Researcher: The target is a TIGR00725 family protein, with this sequence: MRVPGAVRIGVVGPDSDGATAEELQLAEEVGRLLAERGATVLCGGLGGVMEAACRAAVAHGGTTVGLLPDPDDSAANPYLTVALPTGIGELRNGLIVRASHAVISIGGSWGTLSEIALAVRTGTPCVALRSWQIVPRGRTASAPVPVDTAAEAVTAAYAAIGARTRPPDAEPR

The starting nanobody, numbered sequentially along its chain: QVQLVESGGALVQPGGSLRLSCAASGFTFRSVVMRWYRQAPGKEREWVAGMVLDSSSTSYEDSVKGRFTISRDDARNTVYLQMNSLKPEDTAVYYCNVIIGGQYWGQGTQVTVSS

Predicted starting complex, target first:
Amino acid sequence: MRVPGAVRIGVVGPDSDGATAEELQLAEEVGRLLAERGATVLCGGLGGVMEAACRAAVAHGGTTVGLLPDPDDSAANPYLTVALPTGIGELRNGLIVRASHAVISIGGSWGTLSEIALAVRTGTPCVALRSWQIVPRGRTASAPVPVDTAAEAVTAAYAAIGARTRPPDAEPR
Amino acid sequence: QVQLVESGGALVQPGGSLRLSCAASGFTFRSVVMRWYRQAPGKEREWVAGMVLDSSSTSYEDSVKGRFTISRDDARNTVYLQMNSLKPEDTAVYYCNVIIGGQYWGQGTQVTVSS
Repeated sequence: MRVPGAVRIGVVGPDSDGATAEELQLAEEVGRLLAERGATVLCGGLGGVMEAACRAAVAHGGTTVGLLPDPDDSAANPYLTVALPTGIGELRNGLIVRASHAVISIGGSWGTLSEIALAVRTGTPCVALRSWQIVPRGRTASAPVPVDTAAEAVTAAYAAIGARTRPPDAEPR
Repeated sequence: QVQLVESGGALVQPGGSLRLSCAASGFTFRSVVMRWYRQAPGKEREWVAGMVLDSSSTSYEDSVKGRFTISRDDARNTVYLQMNSLKPEDTAVYYCNVIIGGQYWGQGTQVTVSS
């Protein structure tokens, strides 16, 4: 048994250059809702969706952890409670996914798509909030759970975590 | 060096008011979130209120909404917590906190509401 502490939710999405006003507002609402649930917001630590989620989370008493691409934290958004330089650039996207109990993807960028793909491949629950729609060609495959609102995204992330942590029923002898 | 110094804690009767102060130094008073936390005896520290300094946007924990108000005085680099309609359950050590590339805490100020 483990995870007696805070749930860690990865929040991924476009940085400052790519994020739309709607995506930023969704990110703020997700950040608030995660903080209200006592979750840790985990992200790449930069601007845009990441910053908006962190700002709202810490303003509502939450914890935010950023895994930064550079070997220092000079580019970190100012709303991280913990800033962790990695020095591995975009490859830290895999660390974000692996450290998360679930991932909420907001909007679309190629970096965001890479995190979605890693989450699906590794079996990490992934929720797509106004994000990439992925249609496997001629195959049955796992896909992100599509949602339209921040409340739906947070609810879906927690439901998926609960389903993963529930022990299977014991078979009678 | 980031420093936060709380003051204003006192013993008050239920229904009374107090204003707590948090004097801040060692950082630029922008692009940060200032927060108030409290810790009652035998309980974990809990968030009470927050302010995003860039926008002056404020937020409050449900049990204090309408009774507590966070405010600021930029000339003095100080954040306040005005606490009205105090109840015995508000008894706690109150801490100021800032997020600026990490977390920084003050030493706390004791508020006691005697029933």

Modeller: All structures and effects on binding here are a prediction model's best guesses, not measurements.

Researcher: What happens with Val33 to Thr in the binder's CDR1 and Ile99 to Leu in CDR3? Both original residues rest on the target's Val58 and Tyr79, with Val33 also meeting Ala59 and Ile99 meeting Thr81.

Modeller: A large predicted loss, with no reliable placement on the target. This mostly nonpolar patch may dislike threonine's hydroxyl or leucine's different branching, but the two can't be separated.

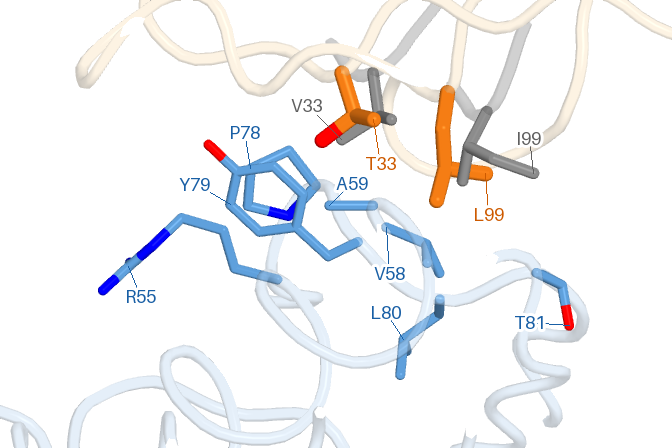
Val33 to Thr and Ile99 to Leu near target Val58, Ala59, Tyr79 and Thr81, with old side chains gray, new ones orange and target residues blue. Only one of the repeated predictions is pictured each time, with dashes for its possible hydrogen bonds; the description keeps to bonds found in a majority of the models.

Researcher: And Asp54 to Tyr, in CDR2? The aspartate only grazes the target's Tyr79.

Modeller: That is predicted to weaken binding, and the pose becomes uncertain. So faint an original contact doesn't explain why.

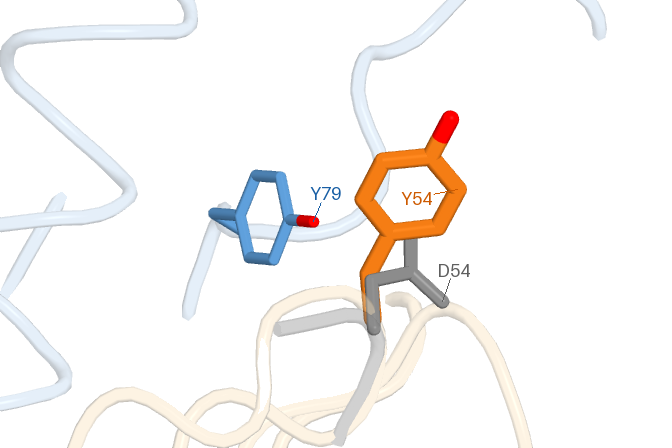
Asp54 to Tyr beside target Tyr79.

Researcher: Ser59 in CDR2 hydrogen-bonds to the backbone of the target's Ala59 and lies against His60. What about Ser59 to Leu?

Modeller: Predicted affinity falls sharply, and no convincing complex emerges. Leucine has no hydroxyl, so losing that hydrogen bond is a likely cause.

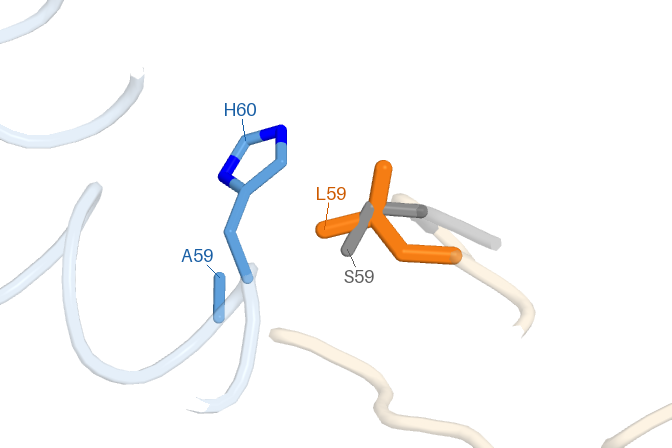
Ser59 to Leu beside target Ala59 and His60.

Researcher: Take Val33 to Met with Gln103 to Ile. Val33 covers the target's Val58, Ala59 and Tyr79, while Gln103 in CDR3 leans on its Thr81.

Modeller: This mutant is predicted to bind much more weakly and finds no dependable pose. Methionine may be too long for valine's space, or position 103 may prefer a polar side chain.

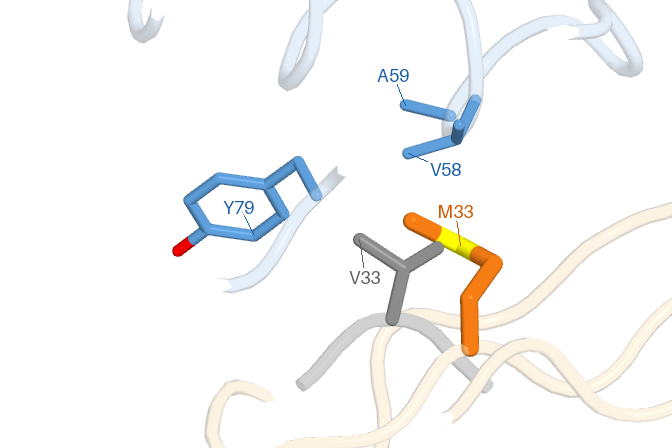
Val33 to Met among target Val58, Ala59 and Tyr79.

Researcher: How does Gly50 to Tyr fare? This CDR2 glycine just brushes the target's Ala59.

Modeller: It is expected to reduce affinity greatly, leaving the binding mode unresolved. Glycine probably lets the target's helix come close, with no room for an aromatic ring.

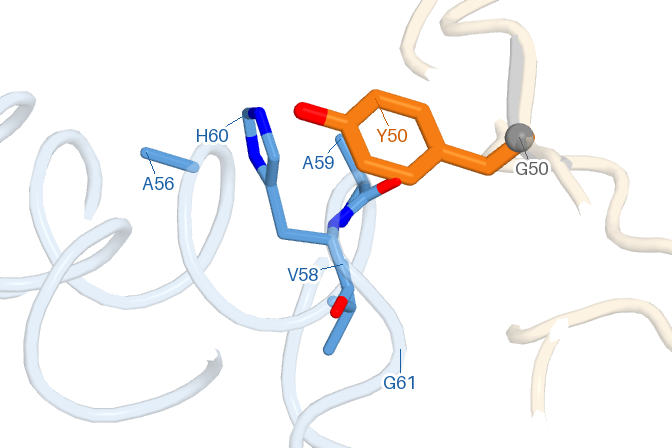
Gly50 to Tyr, laid onto the earlier design's pose, near target Val58, Ala59 and His60.

Researcher: Suppose Arg35 to Tyr accompanies Ser59 to Leu. Arg35 in CDR1 hydrogen-bonds to the backbone of the target's Val58 and Gly62, and Ser59 to that of Ala59.

Modeller: The predicted loss is large, without a credible pose. Tyrosine is unlikely to reproduce arginine's bonds, but Ser59 to Leu is costly by itself, so tyrosine's share is unknown.

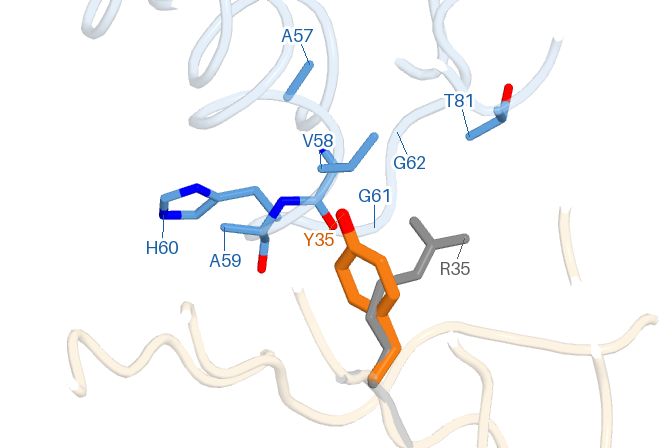
Arg35 to Tyr, laid onto the earlier design's pose, near target Val58, Gly61 and Gly62.

Researcher: What of Val32 to Trp with Gln103 to Tyr? Val32 in CDR1 hardly reaches the target's Tyr79, and Gln103 sits against its Thr81.

Modeller: Together they are predicted to weaken binding severely, and the nanobody has no settled position. Either bulky ring could be hard to accommodate.

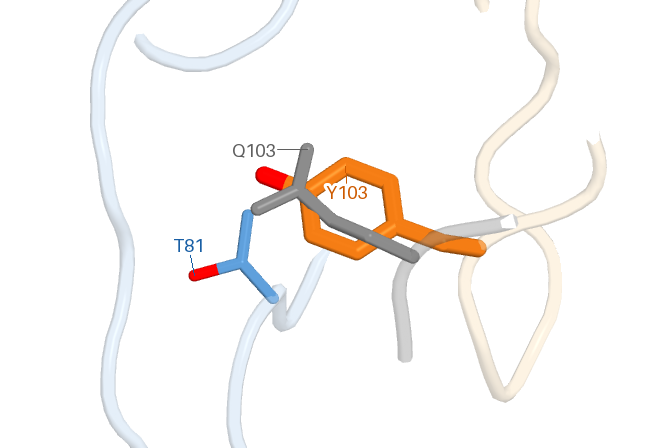
Gln103 to Tyr beside target Thr81.

Researcher: And Val32 to Leu with Ile99 to Leu? Val32 skims the target's Tyr79, while Ile99 contacts its Val58, Tyr79 and Thr81.

Modeller: Predicted affinity drops steeply, with no trustworthy pose. Both mutants carrying Leu99 lose heavily, hinting that shape matters there, though each includes another change.

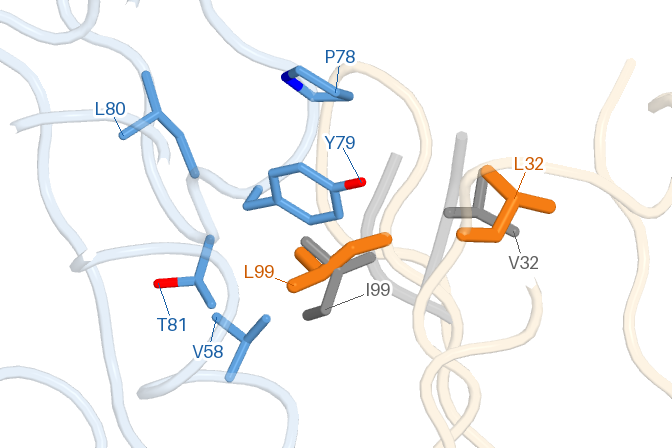
Val32 to Leu and Ile99 to Leu near target Val58, Tyr79 and Thr81.

Researcher: Consider Ile99 to Val with Gln103 to Glu. Both originals touch the target's Thr81, and Ile99 also meets Val58 and Tyr79.

Modeller: A large predicted gain, so this replaces the starting design as the incumbent. Val99 and Glu103 keep the same partners, so the contacts don't explain it. Valine retains isoleucine's branching near the backbone in a smaller side chain, while glutamate adds charge to glutamine's shape. Either could be responsible.

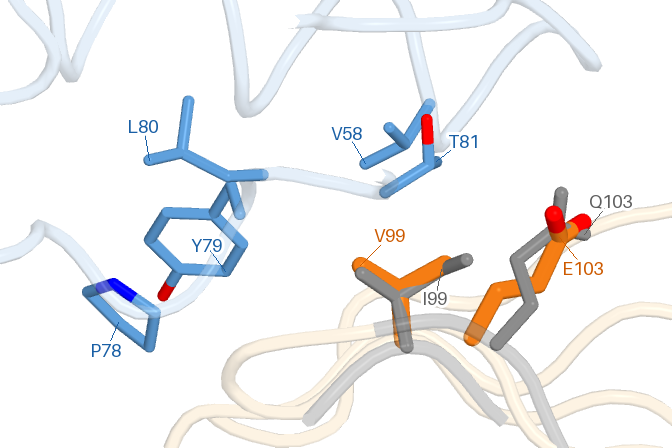
Ile99 to Val and Gln103 to Glu near target Val58, Tyr79 and Thr81.

Researcher: From that incumbent, what does Val99 to Tyr do? The valine nestles against the target's Val58, Tyr79 and Thr81.

Modeller: It is predicted to bind far more weakly, and no clear pose survives. This change stands alone, and it suggests the site is too tight for a large ring.

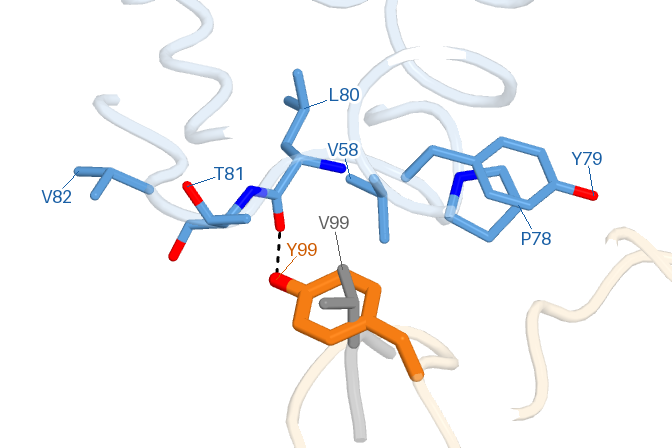
Val99 to Tyr among target Val58, Tyr79 and Thr81.

Researcher: What about Arg35 to Lys with Ile100 to Leu? Arg35 lies on the target's Val58 and bonds to the backbone there and at Gly62. Ile100 in CDR3 scarcely touches its Pro78.

Modeller: The pair is expected to reduce affinity markedly, with the placement left in doubt. Lysine keeps the charge but lacks arginine's broad guanidinium group, which may be needed to bridge the two backbone sites. Leu100 could also contribute.

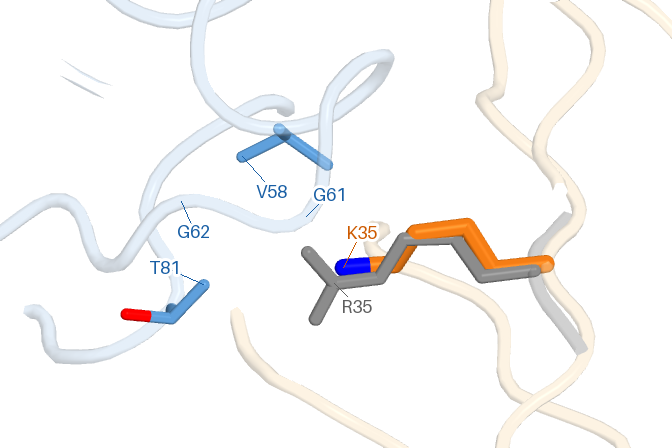
Arg35 to Lys near target Val58, Gly61 and Gly62.

Researcher: How about Ser31 to Met with Val52 to Gln? Ser31 in CDR1 lightly brushes the target's Pro78 and Tyr79, and Val52 in CDR2 rests on its Arg55.

Modeller: That gives a large predicted loss. Met31 only grazes Tyr79, while Gln52 lies against both Arg55 and Ala59. The added contact doesn't account for the result, though a polar amide may suit that spot less well than valine.

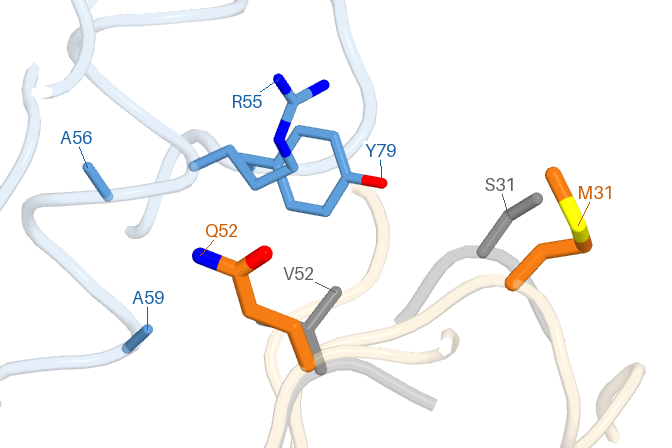
Ser31 to Met and Val52 to Gln near target Arg55, Ala59 and Tyr79.

Researcher: And Ser31 to Arg, replacing that same marginal contact with the target's Pro78 and Tyr79?

Modeller: This is predicted to strengthen binding, and it becomes the incumbent. Arg31 forms a salt bridge with the target's Glu51 and lies against Pro78. Length combined with positive charge probably recruits an acidic partner that serine can't reach.

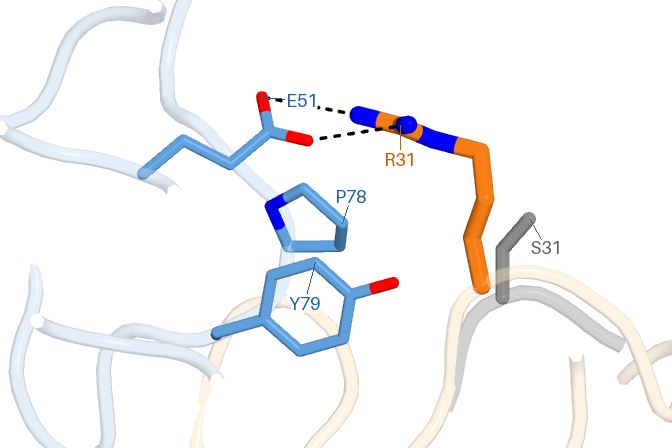
Ser31 to Arg near target Glu51, Pro78 and Tyr79.

Researcher: Then take Arg31 to Met with Arg35 to Thr. Arg31 engages the target's Glu51 and Pro78, and Arg35 holds its backbone at Val58 and Gly62.

Modeller: Predicted affinity falls a long way. Met31 merely skims Pro78 and Tyr79, and Thr35 hardly reaches Val58 and Ala59. The binder's framework Trp47 gains packing and a hydrogen bond to the backbone of target Ala59, but this apparently can't replace both arginines' polar contacts.

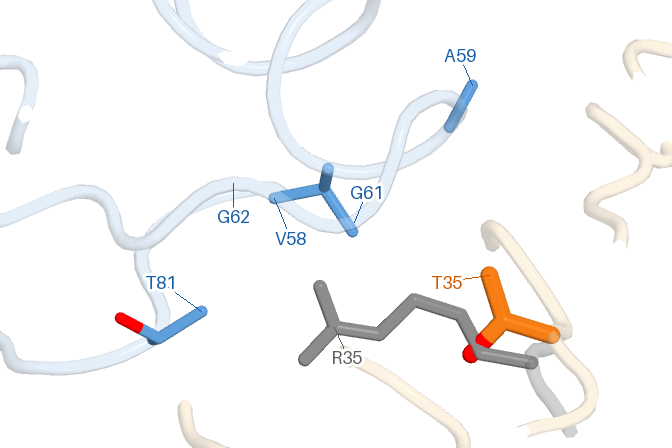
Arg35 to Thr near target Val58, Ala59 and Gly62.

Researcher: What does Ser59 to Leu do in the present incumbent? The serine still bonds to the target's Ala59 backbone and touches His60.

Modeller: It is expected to reduce affinity, though less drastically than before. This time there is a pose, with Leu59 against Ala59 and His60 but the hydrogen bond gone. Nonpolar contact seems a poor substitute for the hydroxyl.

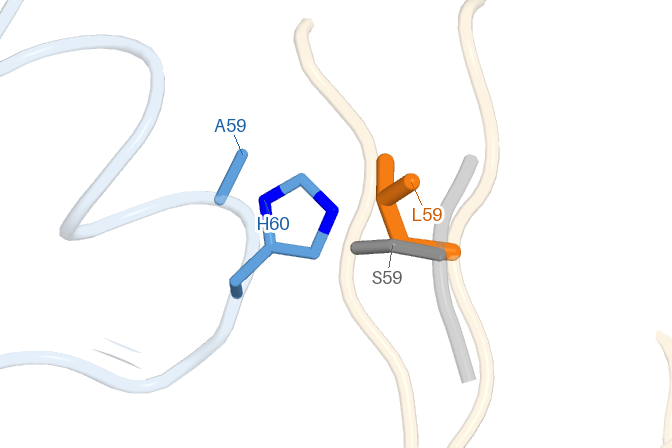
Ser59 to Leu next to target Ala59 and His60.

Researcher: And Leu53 to Met with Ile100 to Lys? Leu53 in CDR2 has no consistent target contact, and Ile100 just grazes the target's Pro78.

Modeller: This mutant is predicted to bind more tightly and takes over as the incumbent. Met53 makes no lasting contact either, and Lys100 still only grazes Pro78. The contacts offer no explanation, and neither change can be credited alone.

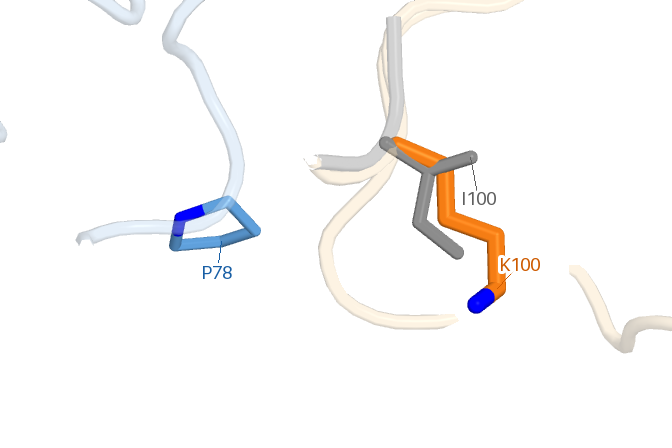
Ile100 to Lys beside target Pro78.

Researcher: Which design is best overall?

Modeller: That one, carrying Ser31 to Arg, Leu53 to Met, Ile99 to Val, Ile100 to Lys and Gln103 to Glu. It shows a large predicted gain over the start and a confidently modelled interface.

Its sequence is: QVQLVESGGALVQPGGSLRLSCAASGFTFRRVVMRWYRQAPGKEREWVAGMVMDSSSTSYEDSVKGRFTISRDDARNTVYLQMNSLKPEDTAVYYCNVVKGGEYWGQGTQVTVSS

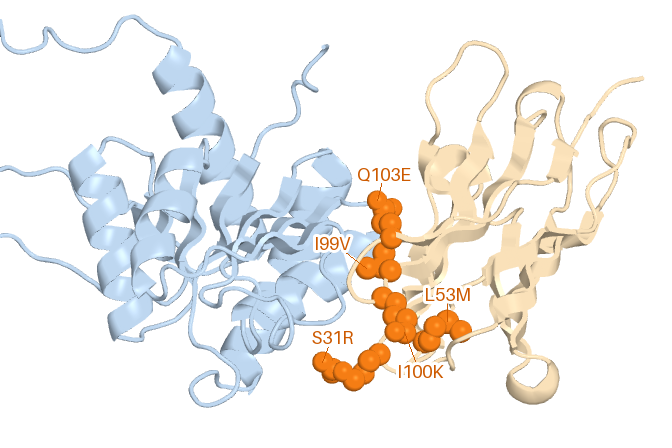
The whole final complex, with the target pale blue, the binder pale orange and side chains that differ from the start as orange spheres.

Researcher: So what does this target want from a binder?

Modeller: The predictions favor compact, branched nonpolar side chains on the target's Val58 and Tyr79, supplied by the binder's Val33 and Val99. Around them, binder Val52 rests on target Arg55, Trp47 on His60 and Gly61, and Glu103 on Thr81.

They also favor well-placed polar groups. Binder Arg31 pairs with target Glu51, Arg35 bonds to the backbone of Val58 and Gly62, and Ser59's small hydroxyl side chain bonds to the Ala59 backbone and to His60. In CDR3, Gly101 and Gly102 pair backbone to backbone with target Pro78 and Leu80.

The clearest things to avoid in the binder are tyrosine at 50, 54 or 99 and leucine at 59. Replacing Val33 or Arg35 also looks risky, although that evidence comes only from paired changes.